# Fitting a nanobody to the helical face of an HPt domain

How does a binder cover a hydrophobic patch while accommodating the charged and polar groups around it? That is the problem posed by this HPt domain-containing protein from Gillisia, whose helices present isoleucine, leucine and phenylalanine alongside side chains that need water or a hydrogen-bond partner.

Target sequence: MPELPTLDTIKEISSGDKKFEKRLVSIIKRELPLEIEQYNKDFEADSLKKVADIVHKLNHKINIFGLGEGSRKAVDFENELRSGSSEMKNEFDAILETMSRFLNTL

Starting nanobody: QVQLVESGGGLVQAGGSLRLSCAASGSIFSTRKTGWYRQAPGKERELVAAIVENLGVTYYADSVKGRFTISRDNAKNTVYLQMNSLKPEDTAVYYCAALVPRDKKNYWGQGTQVTVSS

This is the structural model for those sequences.
């Protein structure tokens, strides 16, 4: 069964404060598309060290959405990128698409 | 395990300032959120300010925006709450809390009393 993103971590962070919850979601809605855009730009430029840096940032959001398996894969992809290889790109892109779709339902 | 110790509370005149400190034993970097709560007599504990570690986000309750500032000193493993322009309604016990993702629970300090006299 593929893991699914949730708001559970965001709700834990906000501790029942609806304004705080809405602010966290709002920040992620603003930042995620920009980070994905930067990821694509850095990949197109073959700047694998820069890609690894943005993957590290994206992994914070992967973790916040409760995608534990996805977060472990993101760590592996980051390490691969820093070693000069990108074989996990398609698998990582699928995680990004999952987060984007989830975010659009909010 | 994370253990939290607050300090810096006391009695202050309205309009005055205090800085609360929350020293952590254990790695505060392993927390998802570190924040300050307060509880006034007869009221429920409320979130005052927080740092969300992964997102680099700070949050403030409306009642303290513009007056309180939360910050972190990673070298000292300490989180601060700078409280300016204090009002009598800020009188409360202030608690430091840290949300640890592995444990899925907050760890709480013992609290520090802040009393603002008119």
């Amino acid at each position: 069964m593929p893991e699914l993103p949730t708001l559970d971590t965001i709700k834990e962070i906000s501790s029942g404060d609806k304004k705080f919850e809405k602010r966290l979601v709002s920040i992620i809605k603003r930042e995620l598309p920009l980070e994905i855009e930067q990821y694509n730009k850095d990949f197109e430029a073959d700047s694998l060290k820069k890609v690894a840096d943005i993957v590290h940032k994206l992994n914070h959001k992967i973790n916040i959405f409760g995608l534990g398996e996805g977060s472990r894969k993101a760590v592996d992809f980051e390490n691969e990128l820093r070693s000069g290889s990108s074989e996990m790109k398609n698998e990582f892109d699928a995680i990004l698409e999952t987060m984007s779709r989830f975010l659009n339902t909010l | 395990q994370v253990q939290l110790v607050e300090s810096g509370g006391g009695l202050v005149q309205a309009g005055g300032s205090l800085r609360l400190s929350c020293a952590a034993s254990g790695s505060i970097f392993s927390t998802r959120k570190t924040g300050w709560y307060r509880q006034a007599p007869g009221k429920e504990r409320e979130l005052v300010a927080a740092i969300v570690e992964n997102l680099g986000v700070t949050y403030y309750a409306d009642s303290v925006k513009g007056r309180f500032t939360i910050s972190r000193d990673n070298a000292k493993n300490t989180v601060y709450l700078q409280m300016n322009s204090l009002k009598p309604e800020d009188t409360a016990v202030y608690y430091c809390a840290a949300l640890v993702p592995r444990d899925k629970k907050n760890y709480w300090g013992q609290g520090t009393q802040v009393t603002v006299s008119s």

All structures and outcomes here are computed predictions, not measurements. Residues are numbered sequentially along each chain, without an antibody numbering scheme. Each variant is made from, and compared with, the working design, meaning the best one so far.

1. S30→G + K33→R. In CDR1, S30 has no steady contact, while K33 lies against target I13 and hydrogen-bonds to its backbone and to S15. The pair is predicted to strengthen binding and becomes the working design. R33 keeps those contacts and also reaches target F20, while G30 stays unengaged. Arginine's broader tip may help, though the mutations cannot be separated.

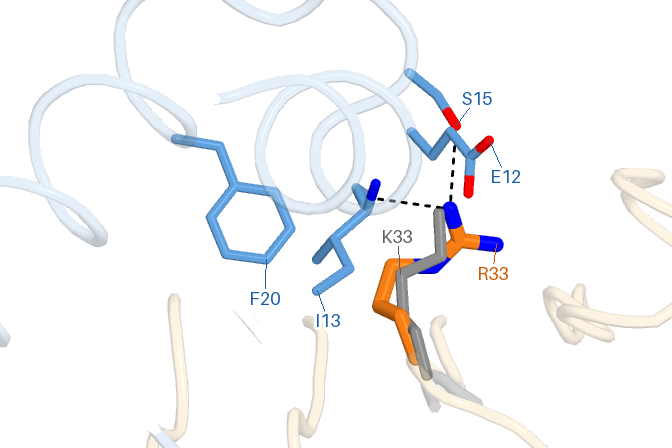
K33→R near target I13, S15 and F20, with the old side chain gray, the new one orange and target residues blue. Each close-up shows one of several predicted models, with close polar atoms joined by dashes; only those that persist from model to model count as bonds in the text.

2. L55→V + K104→T. L55 in CDR2 rests on target I64, and K104 in CDR3 has no steady partner. Predicted binding weakens sharply, and the variant is dropped. No reliable bound structure emerges, so the idea that valine is too short to replace leucine remains a guess.

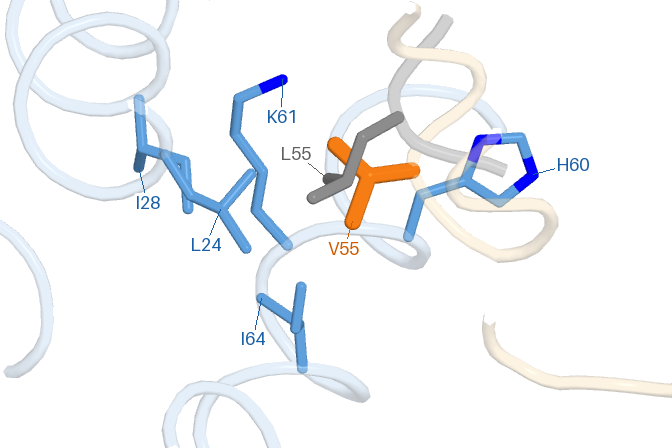
L55→V beside target L24, I28 and I64.

3. R32→V + E53→I + N54→G. R32 touches target T9 and I13 and hydrogen-bonds to N63; in CDR2, E53 is unengaged and N54 meets target H60. The modelled interface improves, and all three mutations carry forward. V32 touches the same partners without the hydrogen bond, I53 grazes target H60 and I64, and G54 only brushes H60. Smaller or less polar residues plausibly sit more easily against these helices.

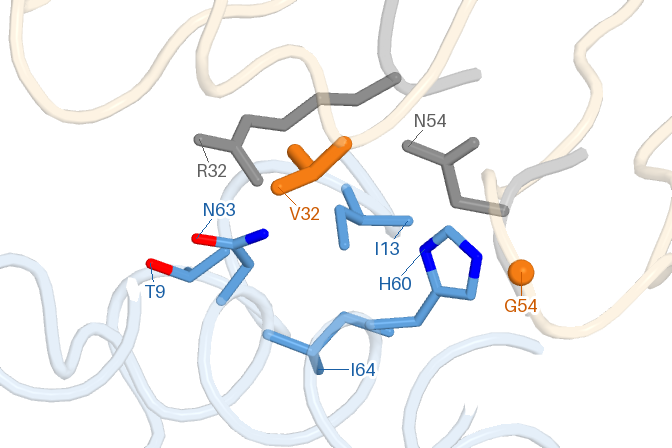
R32→V and N54→G with target T9, I13, H60 and N63.

4. F29→Y + V32→L + V52→N. F29 in CDR1 leans on target R72, V32 on target T9, I13 and N63, and V52 in CDR2 on target I13, F20 and L24. The modelled interface deteriorates badly, so the working design stands. The complex cannot be placed with confidence. One suspect is asparagine at 52, whose amide would find no partner among hydrophobic side chains.

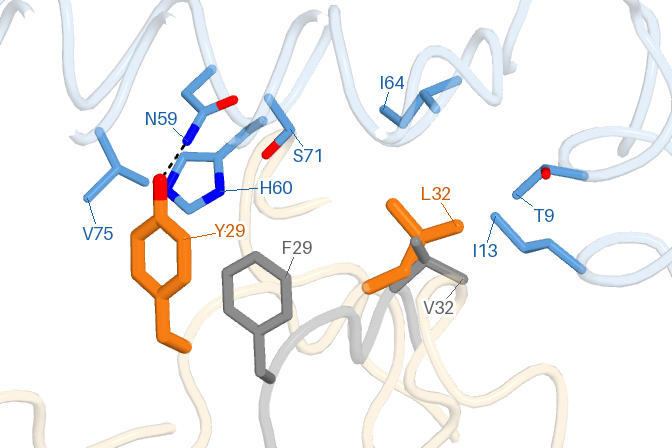
V32→L and F29→Y among target T9, I13, S71 and V75.

5. R33→Y + G54→L. R33 hydrogen-bonds to target S15 and the I13 backbone, while G54 skims target H60. This variant is predicted to bind more weakly and is set aside. Y33 touches I13 without those bonds, and L54 presses on target H60 and I64. The nanobody shifts and its V32 loses its contacts, suggesting that the added bulk costs fit elsewhere.

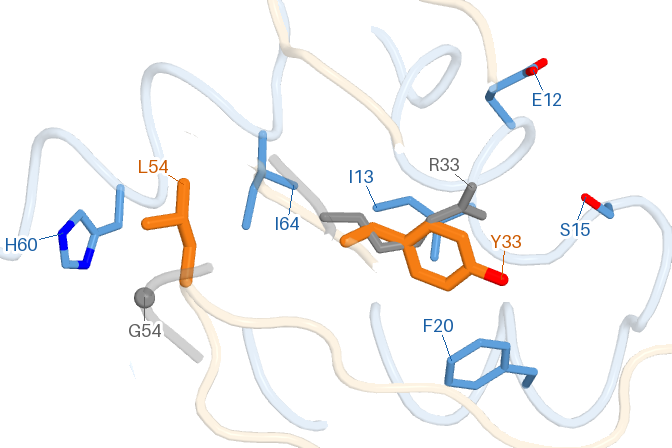
R33→Y and G54→L with target I13, S15, H60 and I64.

6. V52→M + V57→Q + Y59→F. Along CDR2, V52 contacts target I13, F20 and L24, V57 target F20, L24 and I27, and Y59 target D17 and F20. The combination is predicted to weaken binding greatly and is discarded. Q57 adds a hydrogen bond to target R23, but M52 loses L24 and F59 hardly reaches F20. A poorer fit around F20 may outweigh the new bond.

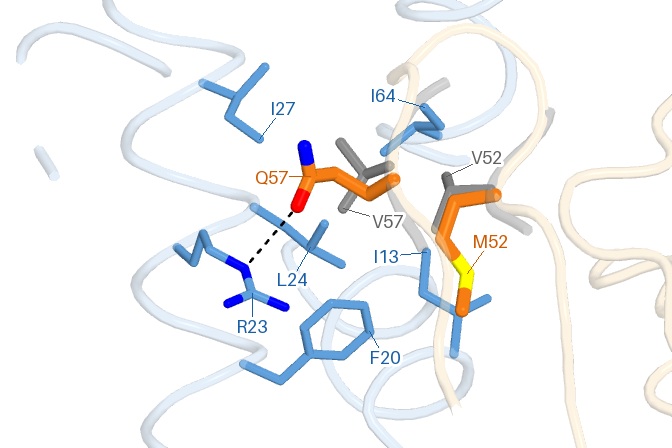
V57→Q and V52→M facing target F20, R23, L24 and I27.

7. F29→Y + P101→G + R102→N. F29 touches target R72; in CDR3, P101 touches target T9 and R102 sits near the similarly charged R72. Predicted binding strengthens, making this the working design. Y29 settles on target V75, the G101 backbone hydrogen-bonds to T9, and N102 meets target G68. Relief of charge repulsion may contribute, as may freeing the backbone from proline's ring.

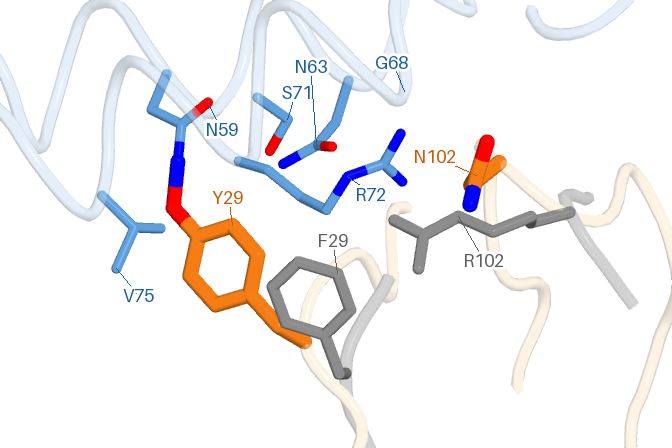
F29→Y and R102→N near target G68, R72 and V75.

8. R33→M + G54→S + L55→W. R33 now hydrogen-bonds to the target backbone at E12 and I13, G54 brushes target H60, and L55 nestles against target I28, K61 and I64. The modelled interface deteriorates sharply, and nothing is kept. S54 gains a hydrogen bond to H60, but M33 cannot supply arginine's bonds and W55 misses I28. Binder V32 and V52 both lose target I13, hinting at disturbed central packing.

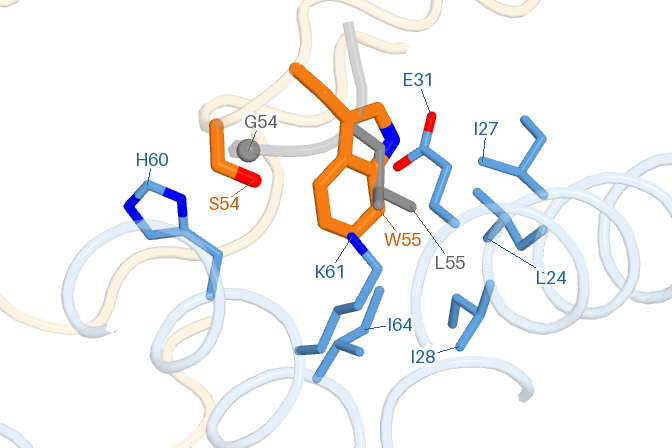
L55→W and G54→S beside target I28, H60, K61 and I64.

9. Y29→P + L55→E + V57→F. Y29 covers target V75, L55 target I28, K61 and I64, and V57 target I27. Much weaker binding is predicted, leaving the working design unchanged. P29 disengages, while F57 spreads over target F20, R23, L24 and I27. E55 forms a salt bridge with K61 but approaches the negative target E31, probably a poor exchange for leucine's hydrophobic packing.

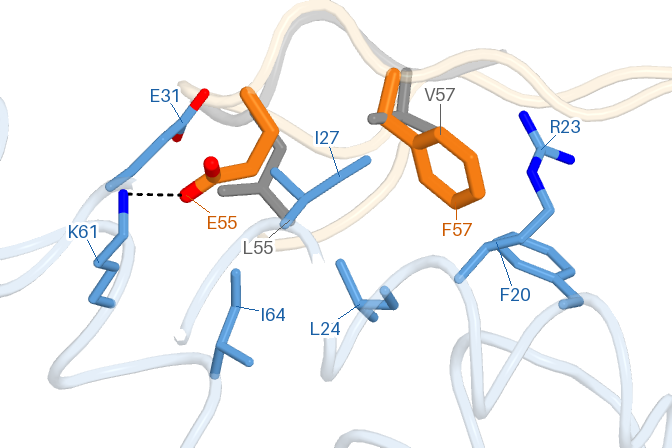
L55→E and V57→F with target F20, I27, E31 and K61.

10. G30→S + I53→K + L55→F. G30 grazes target N63, I53 grazes target H60 and I64, and L55 contacts target I28, K61 and I64. The variant is predicted to bind far more weakly and is dropped. F55 actually touches more of the target, adding L24, I27 and H60, and K53 also meets H60. However, binder V32 loses I64 and binder R33 its bond to target E12, so local gains may come at the expense of overall seating.

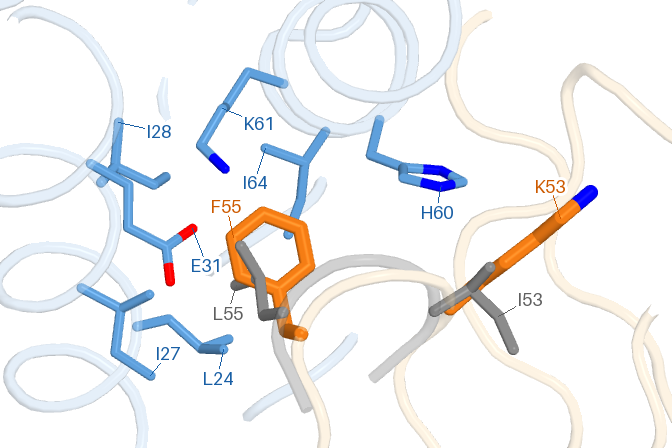
L55→F and I53→K among target L24, I27, H60 and I64.

11. G30→P + G54→V. These glycines make only glancing contact, with target N63 and H60 respectively. The modelled interface deteriorates, so both glycines stay. P30 has no steady partner, and V54 lies against target H60 and I64. Binder V32 loses target N63 and I64, and R33 its bond to the target I13 backbone. A side chain at 54 may act as a wedge, though proline could also distort CDR1.

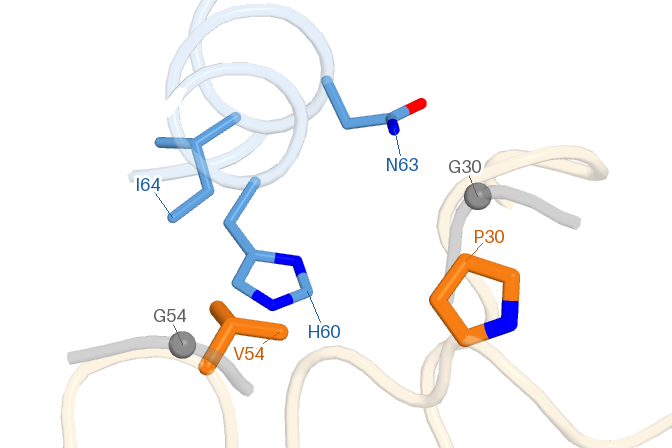
G54→V and G30→P near target H60, N63 and I64.

12. G30→E + G54→P + L99→V. The glycines skim target N63 and H60, while L99 in CDR3 rests on target E12 and I13. Predicted binding weakens greatly, and the set is rejected. E30 finds no partner, P54 meets H60, and V99 scarcely reaches E12. The nanobody shifts, perhaps because CDR2 stiffens while CDR3 loses reach.

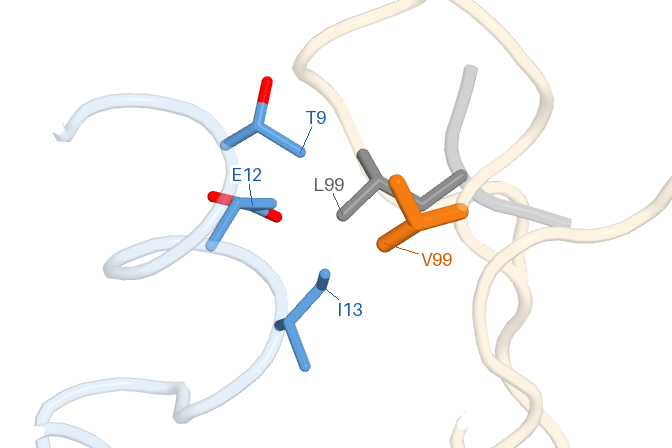
L99→V beside target T9, E12 and I13.

13. V52→Y + L55→W. V52 sits against target I13, F20 and L24, and L55 against target I28, K61 and I64. Together the mutations are predicted to weaken binding severely, and neither is kept. There is no dependable bound arrangement to inspect, but large rings may simply not fit where the aliphatic side chains did.

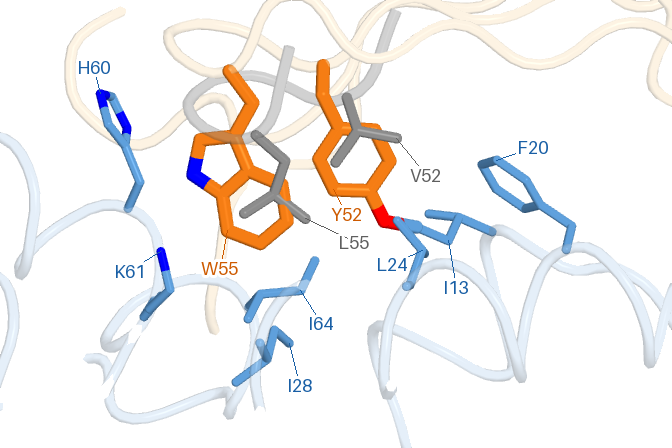
L55→W and V52→Y with target I13, F20, I28 and I64.

14. R33→Y + V57→A + G101→E. R33 bonds to the target backbone at E12 and I13, V57 touches target I27, and the G101 backbone bonds to target T9. The modelled interface deteriorates steeply, and the working design stands. Y33 retains only packing against I13, A57 grazes target R23, L24 and I27, and E101 meets target N63. Lost hydrogen bonds are a likely part of the cost.

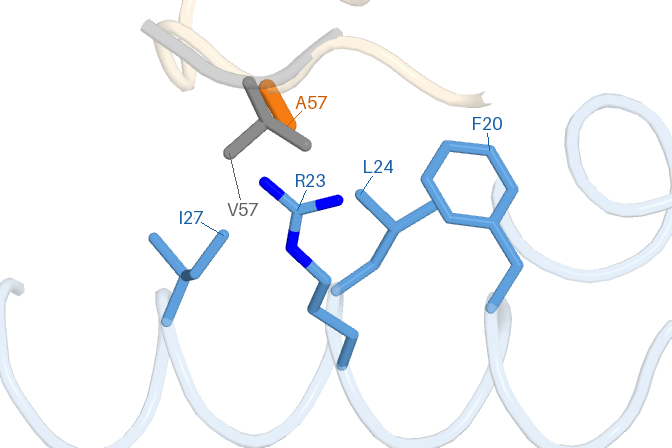
V57→A facing target F20, R23, L24 and I27.

15. R33→K + I53→E + G54→N. All three restore starting residues. R33 holds the target backbone at E12 and I13, I53 brushes target H60 and I64, and G54 brushes H60. The variant is predicted to bind much more weakly and is discarded. K33 bonds to target I13 and S15 but not E12, E53 disengages, and N54 touches H60. This supports the earlier changes as a group without singling one out.

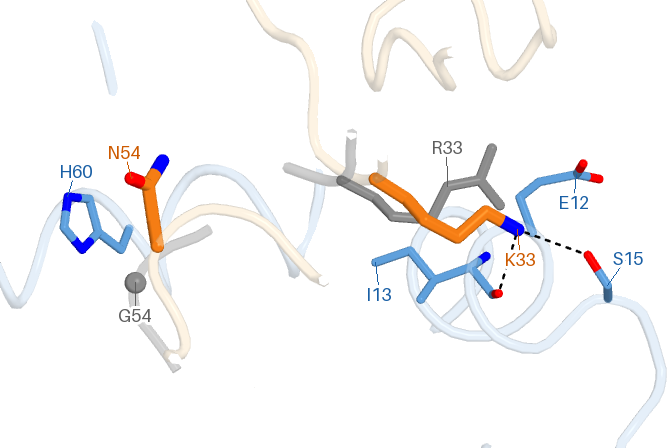
R33→K and G54→N near target E12, I13, S15 and H60.

16. V52→W + G101→T. V52 contacts target I13, F20 and L24, while G101 hydrogen-bonds through its backbone to target T9. Far weaker binding is predicted, so neither carries forward. The model yields no trustworthy complex. Crowding by tryptophan is a reasonable guess, in line with the other variants that enlarge position 52.

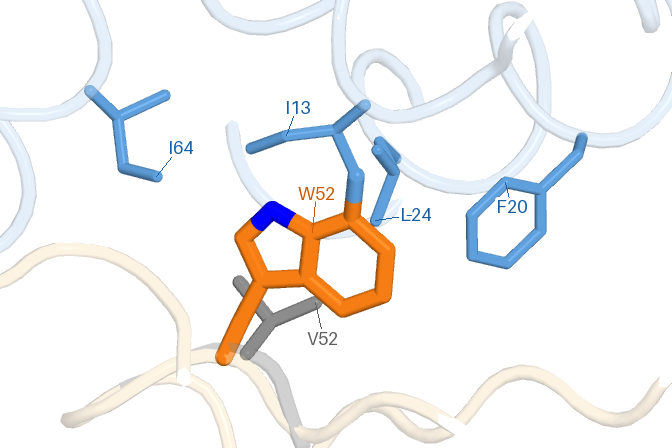
V52→W among target I13, F20, L24 and I64.

17. V57→A + D103→T. V57 lies against target I27, and D103 in CDR3 has no steady contact. The modelled interface improves, and this becomes the working design. A57 touches target F20, binder L55 takes up I27, and binder K104 reaches target T9. T103 stays unengaged, so any effect it has is presumably indirect. Alanine may let CDR2 settle, although its presence in variant 14 shows that the accompanying mutations matter.

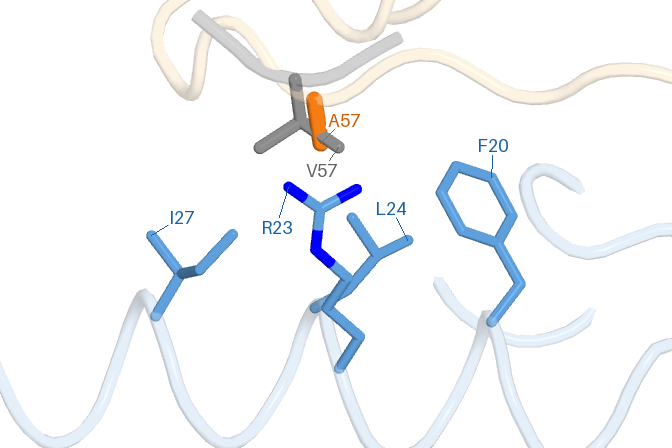
V57→A with target F20, R23, L24 and I27.

18. L99→F + G101→N. L99 rests on target E12 and I13, and the G101 backbone bonds to target T9. Predicted binding is essentially unchanged, and the working design is retained. F99 adds contact with T9, while N101 hydrogen-bonds to target N63 and the L67 backbone. Binder Y29, however, loses backbone bonds to target S71 and R72 and its contact with V75, so gains and losses seem to cancel.

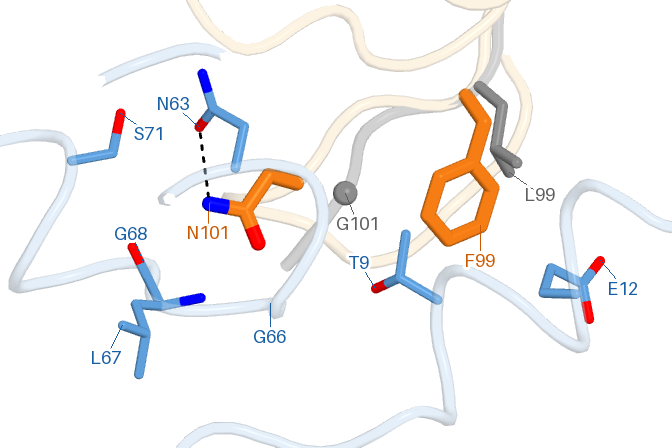
G101→N and L99→F near target T9, E12, N63 and L67.

19. Y29→S + V32→I. Y29 hydrogen-bonds to target S71 and the R72 backbone and covers V75; V32 touches target T9, I13, N63 and I64. The pair is predicted to weaken binding and is dropped. S29 has no steady contact, and I32 loses I64 despite being larger. Serine keeps a hydroxyl group but probably lacks the reach to use it.

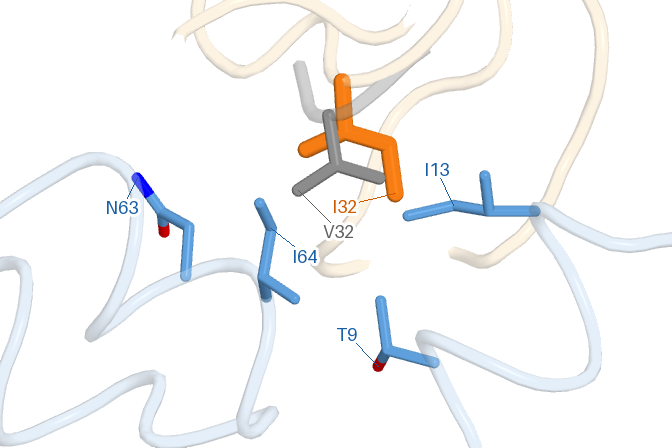
V32→I beside target T9, I13, N63 and I64.

The best design overall is variant 17, which is predicted to bind far more tightly than the starting nanobody. It carries F29→Y + S30→G + R32→V + K33→R + E53→I + N54→G + V57→A + P101→G + R102→N + D103→T.

Final sequence: QVQLVESGGGLVQAGGSLRLSCAASGSIYGTVRTGWYRQAPGKERELVAAIVIGLGATYYADSVKGRFTISRDNAKNTVYLQMNSLKPEDTAVYYCAALVGNTKKNYWGQGTQVTVSS

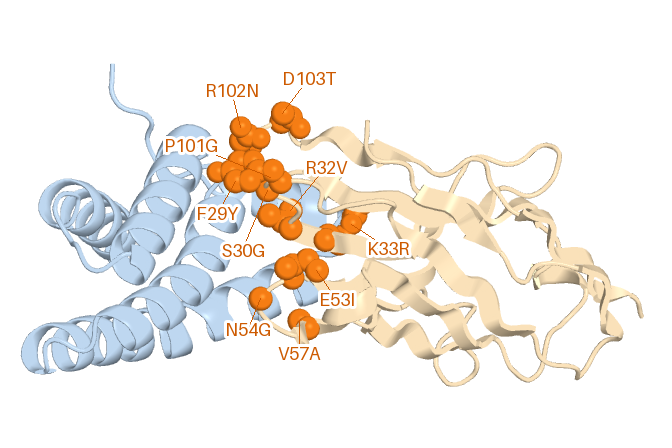
The whole final complex, with the target pale blue, the binder pale orange and side chains that differ from the start as orange spheres.

## What this target wants from a binder

The predictions favor modest aliphatic side chains at the center: binder V32 against target T9, I13, N63 and I64, V52 against target I13, F20 and L24, and L55 against target L24, I27, I28 and I64. Binder A57 and Y59 add cover for target F20, and L99 for target E12 and I13.

Around that center, they favor long side chains that both pack and hydrogen-bond: arginine at 33 for target E12, I13 and S15, and tyrosine at 29 for target S71, R72 and V75. They also favor glycine at 54 opposite target H60, and a neutral residue at 102 near target R72. Glycine at 101 offers its backbone to target T9, though asparagine is tolerated there alongside F99.

The modelled results argue against bulkier or polar residues at 52, shortening, charging or enlarging L55, adding a side chain at 54, and replacing R33. Because every variant combines mutations, these preferences are inferred from patterns. A recurring one is that new contacts at a mutated site bring no predicted gain when established contacts elsewhere come loose.